# Fitting a nanobody to a Methylobacterium XRE regulator

How do you cover a greasy surface that has charges scattered through it? The site on this XRE family transcriptional regulator from Methylobacterium combines an extended N-terminal strand with helices where valines and leucines sit beside acids and arginine. A binder has to bury the hydrocarbon while leaving polar groups a partner or a route to water.

All structures and binding outcomes here come from prediction, and none from measurement.

Target: MITLTRPVFTPQDLQEVLRVRIEEAGSARVAAAALSVSAAYMLDVRHGRRPASRRLLAALGLELAIVPVEPMEGARHVA

Starting nanobody: QVQLVESGGGLVQAGGSLRLSCAASGRTFDIVLIGWFRQAPGKEREIVGAIYWLIGKAYYADSVRGRVTISRDYAQNTVYLQMNSLKPEDTAVYYCAAKLPGAPGRGDHEEAYAYWGQGTQVTVSS

Folding the sequences together gives this model.
Amino acid sequence: MITLTRPVFTPQDLQEVLRVRIEEAGSARVAAAALSVSAAYMLDVRHGRRPASRRLLAALGLELAIVPVEPMEGARHVA
Amino acid sequence: QVQLVESGGGLVQAGGSLRLSCAASGRTFDIVLIGWFRQAPGKEREIVGAIYWLIGKAYYADSVRGRVTISRDYAQNTVYLQMNSLKPEDTAVYYCAAKLPGAPGRGDHEEAYAYWGQGTQVTVSS
């Protein structure tokens, strides 16, 4: 098995991913349907009003990670 | 809905460098990951590395770490695999592949990738 060291995504990275997906799809409705979430929920996550669920993260190839505090602040980074 | 075409393969001497390209077309904004895989003669296909398409963050197999860089040009819908310090054991057919939202499986496993290019041959002579 090949082991990979994966990059860490910040909440801002996730918000940018959602922004681009909405722009390219032409609407939040179309983009959200592709991720099997409601448009309202997607917009809330896009704008930082709600946290991303584990299912939304998995659909985007992400998962939550626990990262060390000491060179980096913020224990709630999106993986 | 996504088509991928690799290019840039060829014959190169050991110690040399080569840059492969993966041109994507179709609904490219749906792409979650672009992965680079390779298959040497008589071996199973293995991951080289992958890049998150929209953010441009990449990661690599330990076997190529330090010698390979994956980058993307979002405006041109193209991902690159820069390989340096090439060795004869890097001889393989190189494939790019796309993982879409909701596909089961990990990004380091080929089963997670729905769309594949036809491959480009890289031959490293000693």
């Amino acid at each position: 098995m090949i082991t990979l060291t994966r990059p860490v995504f910040t909440p801002q990275d996730l918000q940018e991913v959602l922004r681009v997906r909405i722009e390219e799809a032409g609407s939040a409705r179309v983009a959200a349907a592709a991720l099997s979430v409601s448009a309202a929920y997607m917009l809330d996550v896009r704008h930082g009003r709600r946290p991303a669920s584990r299912r939304l993260l998995a659909a985007l190839g992400l998962e939550l990670a626990i990262v060390p505090v000491e060179p980096m602040e913020g224990a709630r980074h999106v993986a | 809905q996504v088509q991928l075409v690799e290019s840039g393969g060829g014959l190169v001497q050991a110690g040399g460098s080569l840059r492969l390209s993966c041109a994507a077309s179709g609904r490219t904004f749906d792409i979650v990951l672009i992965g680079w895989f390779r298959q040497a003669p008589g071996k199973e296909r293995e991951i080289v590395g992958a890049i998150y398409w929209l953010i441009g963050k990449a990661y690599y197999a330990d076997s190529v770490r330090g010698r390979v860089t994956i980058s993307r040009d979002y405006a041109q819908n193209t991902v690159y695999l820069q390989m340096n310090s090439l060795k004869p054991e890097d001889t393989a057919v190189y494939y790019c592949a796309a993982k879409l939202p909701g596909a089961p499986g990990r990004g380091d496993h080929e089963e997670a990738y729905a769309y594949w290019g036809q491959g480009t041959q890289v031959t490293v002579s000693s």

Residues are numbered sequentially along each chain, without an antibody numbering scheme. Each trial places substitutions in the incumbent, the best nanobody so far, and is compared with it.

## CDR2 and its neighbours

Trial 1 is Y59N, in CDR2, where the tyrosine lies against L4, R6 and P7 of the target's strand. The variant is predicted to bind more weakly and is dropped. Its placement is too uncertain to read contacts from, but a short polar amide is probably a poor cover for leucine and proline.

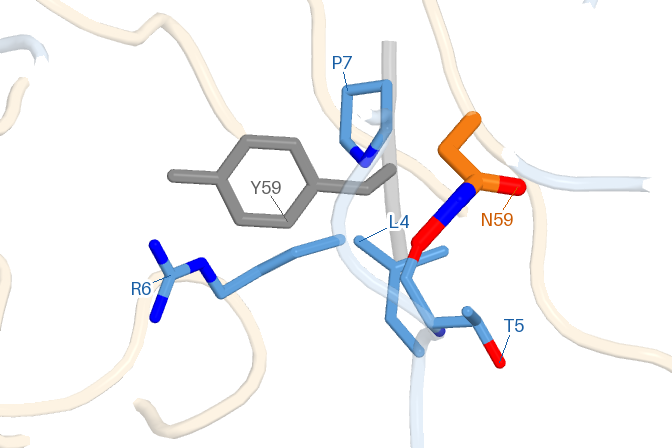
Y59N beside target L4, T5, R6 and P7, with the old side chain gray, the new one orange and target residues blue. Only one of the repeated predictions is pictured each time, with dashes for its possible hydrogen bonds; only those that persist from model to model count as bonds in the text.

Trial 2, L54Y, changes a CDR2 leucine resting on V17, V20 and R21 of a target helix. Predicted binding tightens, making this the incumbent. Tyrosine keeps those neighbours and reaches target E24, which also gains a salt bridge from binder R72, while binder D30 and G102 lose backbone hydrogen bonds. With so much shifting, the benefit may not come from the ring's own contacts.

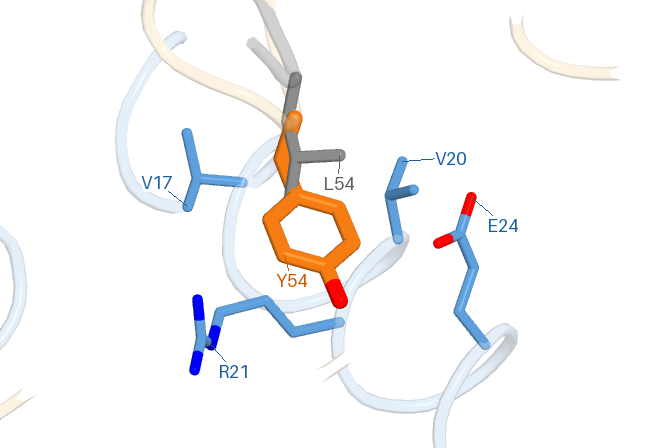
L54Y with target V17, V20, R21 and E24.

In trial 3, L33Q replaces a CDR1 leucine that has no lasting contact with the target. The prediction is essentially unchanged, and leucine stays. Glutamine finds no steady partner either, which likely explains the indifference.

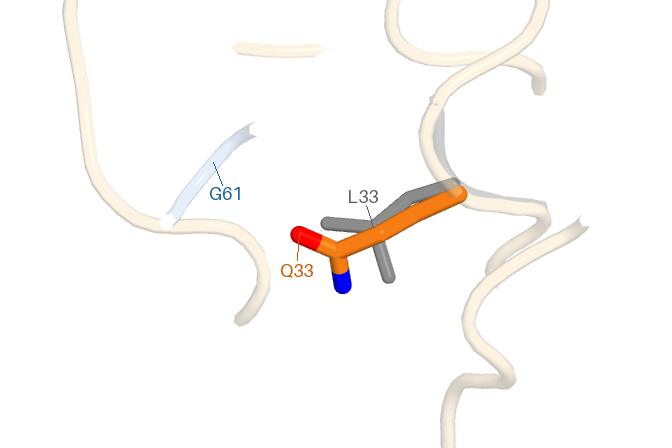
L33Q near target G61.

Trial 4 puts Y59I at the tyrosine spanning target L4, R6 and P7. This design is predicted to bind more tightly and takes over. Isoleucine touches only target L4, but binder Y60 gains a backbone-to-backbone hydrogen bond with target T5, and binder D62 settles against L4. A compact hydrophobe may let the strand draw closer while supplying the nonpolar surface that asparagine lacks.

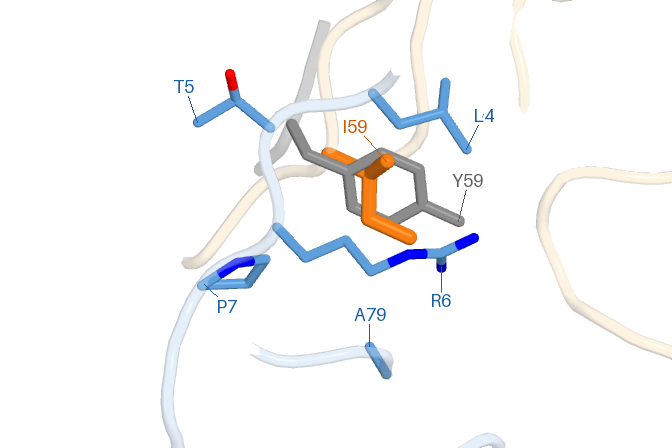
Y59I among target L4, T5, R6, P7 and A79.

Trial 5 combines Y52F/I59Y. In CDR2, Y52 contacts target P7, F9, G61 and L62 and hydrogen-bonds to the G61 backbone, while I59 sits on target L4. Together the substitutions are predicted to bind far more weakly, and neither is kept. Phenylalanine loses the hydrogen bond and the P7 contact. Y59 regains its earlier neighbours, but binder D62 lets go of target L4 and T5. Undoing trial 4 probably contributes, so the cost of removing the hydroxyl alone is unknown.

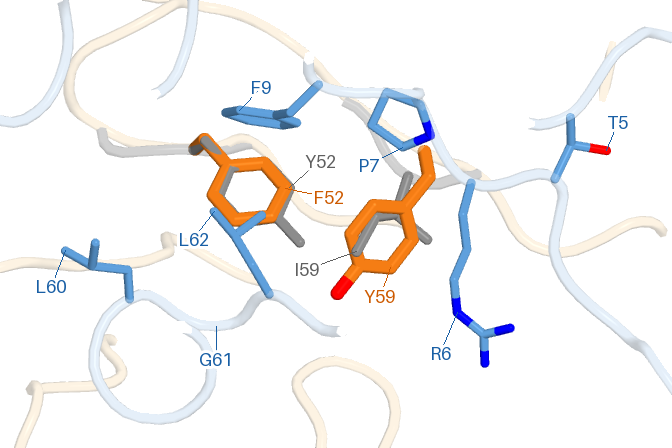
Y52F/I59Y with target T5, R6, P7, F9, L60, G61 and L62.

Trial 6 is I55T, at a CDR2 isoleucine nestled among target F9, D13 and V17. Predicted binding becomes much weaker, so isoleucine remains. Threonine holds on to F9 alone. It is branched like isoleucine, but shorter and more polar, and its hydroxyl is plausibly unwelcome between phenylalanine and valine.

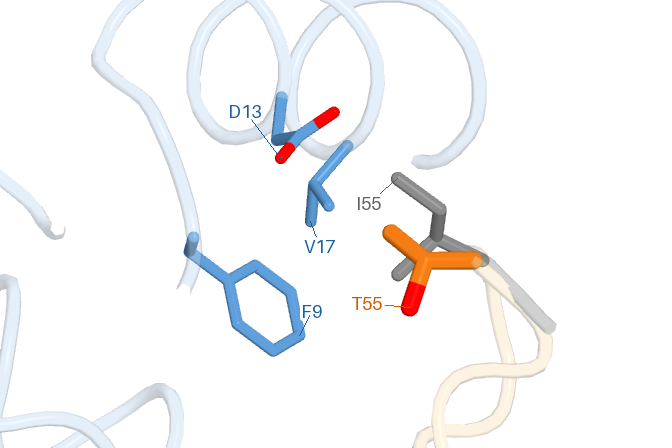
I55T against target F9, D13 and V17.

Y54R, trial 7, replaces the ring lying along target V17, V20, R21 and E24. The variant is predicted to bind much more weakly and is discarded. No reliable pose emerges. Although E24 might seem an inviting partner, arginine would bring positive charge close to the valines and R21, a possible source of the penalty.

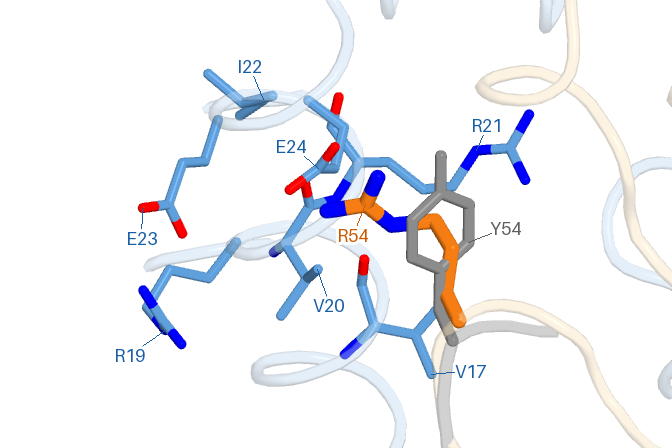
Y54R laid onto the earlier design's pose, with target V17, V20, R21 and E24 among the residues drawn.

## CDR1 and CDR3

Trial 8, F29V, shrinks a CDR1 side chain that covers target E24, A25 and V30. The prediction is for weaker binding, and phenylalanine is retained. Valine touches E24 and its backbone hydrogen-bonds to target R21, but A25 and V30 slip out of contact. The ring's reach seems to matter here.

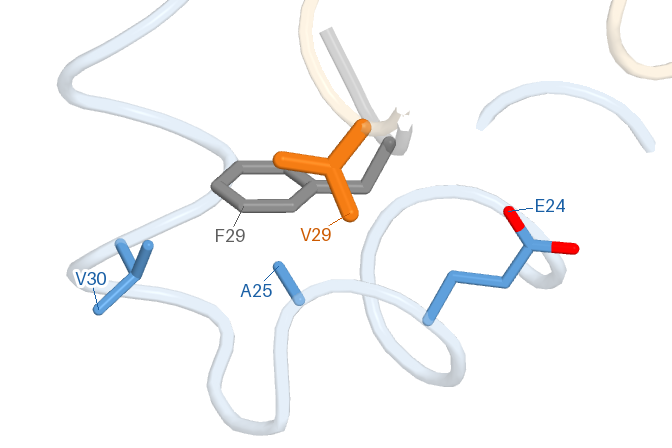
F29V facing target E24, A25 and V30.

Next door, trial 9 makes D30E at an aspartate that only grazes target R21 and A34. Predicted binding holds level, leaving the incumbent in place. E30 hydrogen-bonds to R21 through its backbone, so the longer acidic side chain appears to add little.

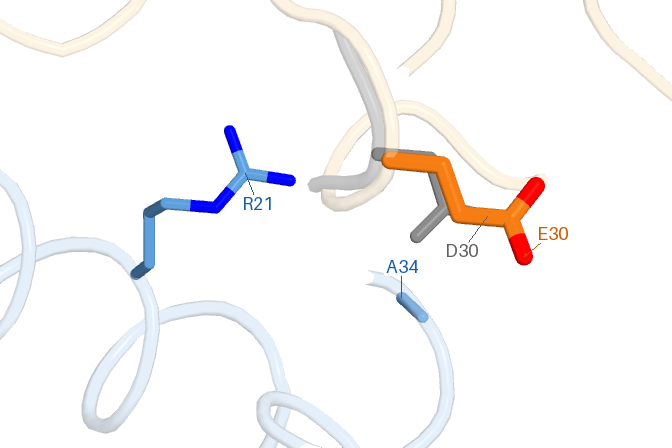
D30E near target R21 and A34.

Trial 10 is R106F, at a CDR3 arginine whose positive charge sits close to that of target R6. The result is predicted to bind more weakly, and arginine stays. Phenylalanine does lie against R6, but binder Y60 loses its backbone bond to target T5, and binder D62 and Y52 lose contact with target L4 and G61, respectively. Those losses may outweigh any relief from repulsion.

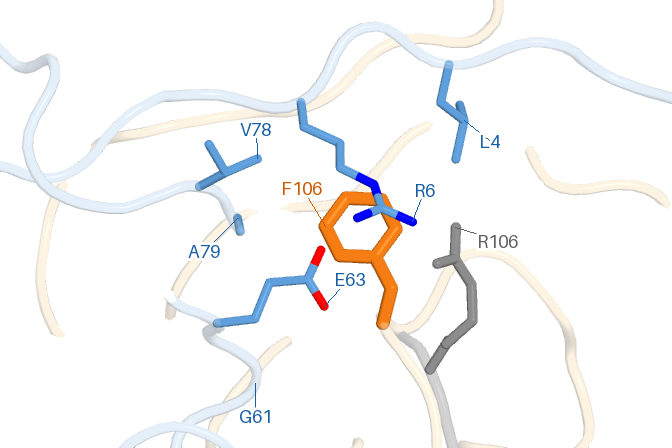
R106F with target L4, R6, G61, E63, V78 and A79.

## The helix face and the surrounding loops

Trial 11, Y54A, removes the ring that touches target V17, V20, R21 and E24. Alanine is predicted to bind more tightly and becomes the incumbent. It contacts just the valines, while binder W53 gains a hydrogen bond to target E24, binder I55 reaches target E16, and the binder's F29 backbone bonds to target R21. A small residue may let its neighbours seat better. Since tyrosine outranks leucine, though, size alone cannot explain this position.

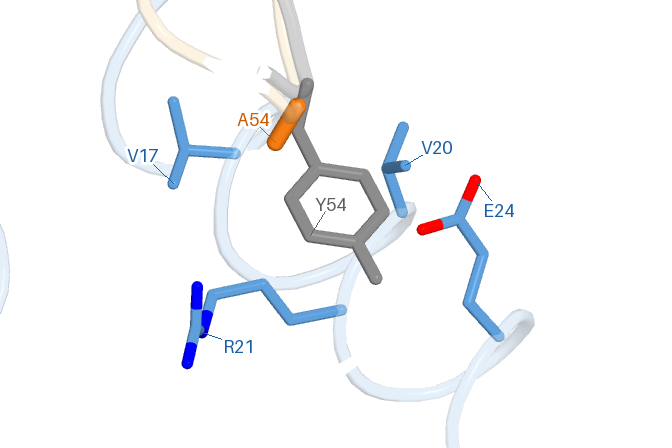
Y54A over target V17, V20, R21 and E24.

Trial 12 pairs A58V/G102I. In CDR2, A58 brushes target T5 and P7, and in CDR3, G102 has no persistent contact. Tighter binding is predicted, and both substitutions carry forward. V58 still only skims the strand and I102 finds no steady partner, so contacts do not explain the gain. Branched residues could restrict loop motion, but neither substitution is tested alone.

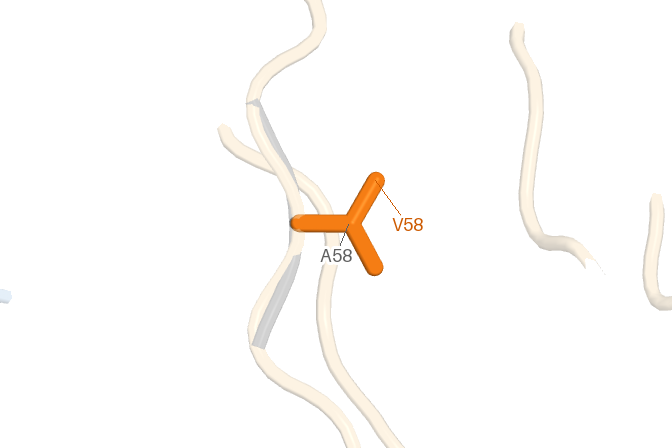
A58V, with no target residue close enough to be drawn.

Trial 13 makes I55V, where isoleucine now meets target F9, D13, E16 and V17. The variant is predicted to bind about as well, and the incumbent stands. Valine gives up only D13. Because valine and threonine are similar in size, the contrast with trial 6 points to polarity as threonine's problem, although the surrounding designs differ.

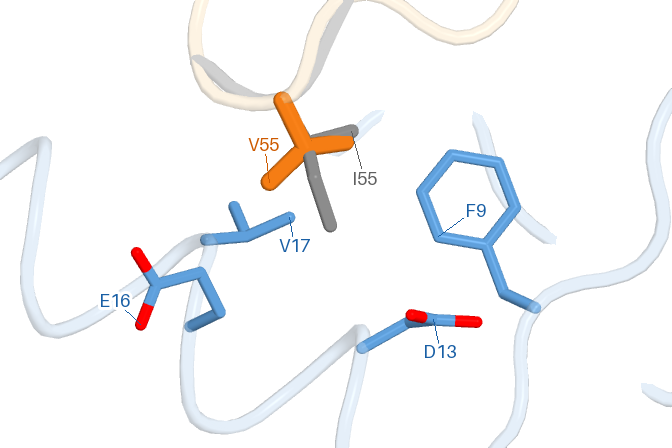
I55V among target F9, D13, E16 and V17.

In trial 14, A54V enlarges the alanine on target V17 and V20. Predicted binding weakens, so alanine is kept. Valine touches the same residues, but target E24 loses its hydrogen bond from binder W53 and its salt bridge from binder R72. Branching near the backbone may nudge the loop out of position.

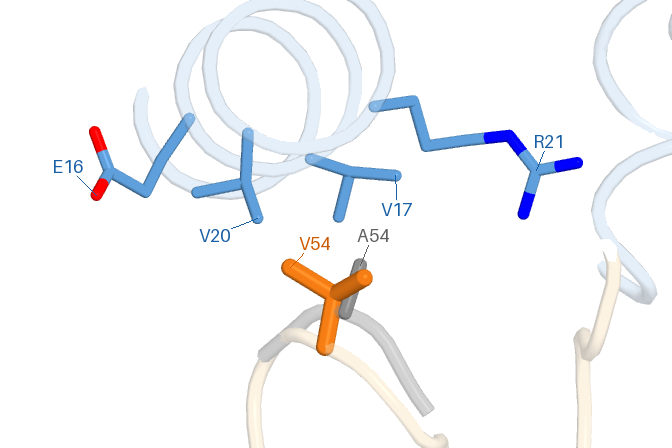
A54V with target E16, V17, V20 and R21.

Trial 15, A54Y, restores a ring in place of that same methyl group on target V17 and V20. It is predicted to bind more weakly and is set aside. Tyrosine again extends to target R21 and E24, while binder W53 and R72 lose their bonds to E24. As trial 11 suggests, a residue can touch more of the target at its neighbours' expense.

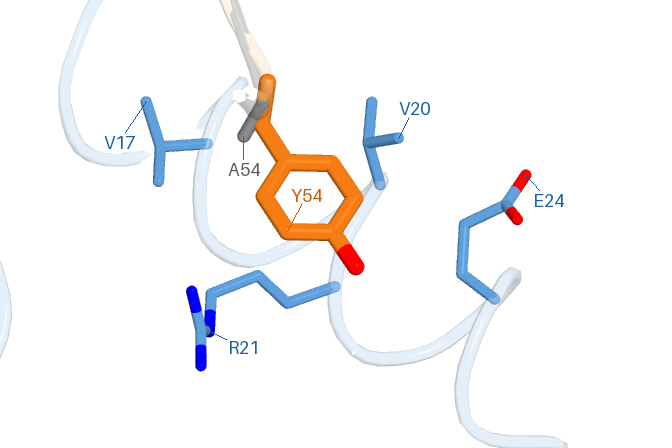
A54Y along target V17, V20, R21 and E24.

Trial 16 is A54S, adding a hydroxyl to the alanine over target V17 and V20. The prediction barely moves, and alanine remains. Serine keeps the same contacts, suggesting that this spot tolerates some polarity in a small side chain.

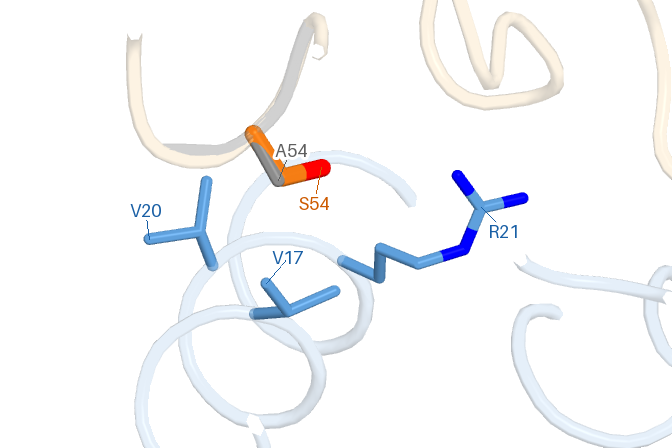
A54S beside target V17, V20 and R21.

## What this target wants

The best design carries L54A/A58V/Y59I/G102I. It is predicted to bind far more tightly than the starting nanobody, and its interface is modelled with confidence.

Final nanobody: QVQLVESGGGLVQAGGSLRLSCAASGRTFDIVLIGWFRQAPGKEREIVGAIYWAIGKVIYADSVRGRVTISRDYAQNTVYLQMNSLKPEDTAVYYCAAKLPIAPGRGDHEEAYAYWGQGTQVTVSS

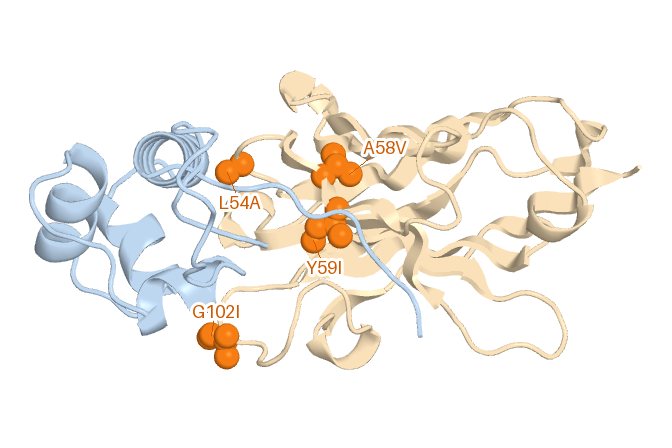
The final complex, with the target pale blue, the binder pale orange and side chains that differ from the start as orange spheres.

Along the target helix, the predictions favor alanine or serine at binder position 54, over V17 and V20, with binder W53 and R72 free to engage target E24. They prefer a hydrophobic isoleucine or valine at 55, against target F9 and V17, and the reach of phenylalanine at 29, across target A25 and V30.

Along the strand, they favor isoleucine at binder position 59 on target L4, with framework Y60, D62 and R65 hydrogen-bonding to target T5. Binder Y52 bonds to the target's G61 backbone, and binder K57 and D108 form salt bridges with target D13 and R6, respectively, though none of these is tested individually. V58 and I102 are supported only as a pair.

The predictions argue against asparagine or a return to tyrosine at binder position 59, threonine at 55, valine at 29, and anything tried at 54 that is larger than serine, especially arginine. They also disfavor Y52F/I59Y and R106F, even though the latter removes an apparent charge conflict. Across this site, they tend to reward side chains that fit their own patch while preserving their neighbours' bonds.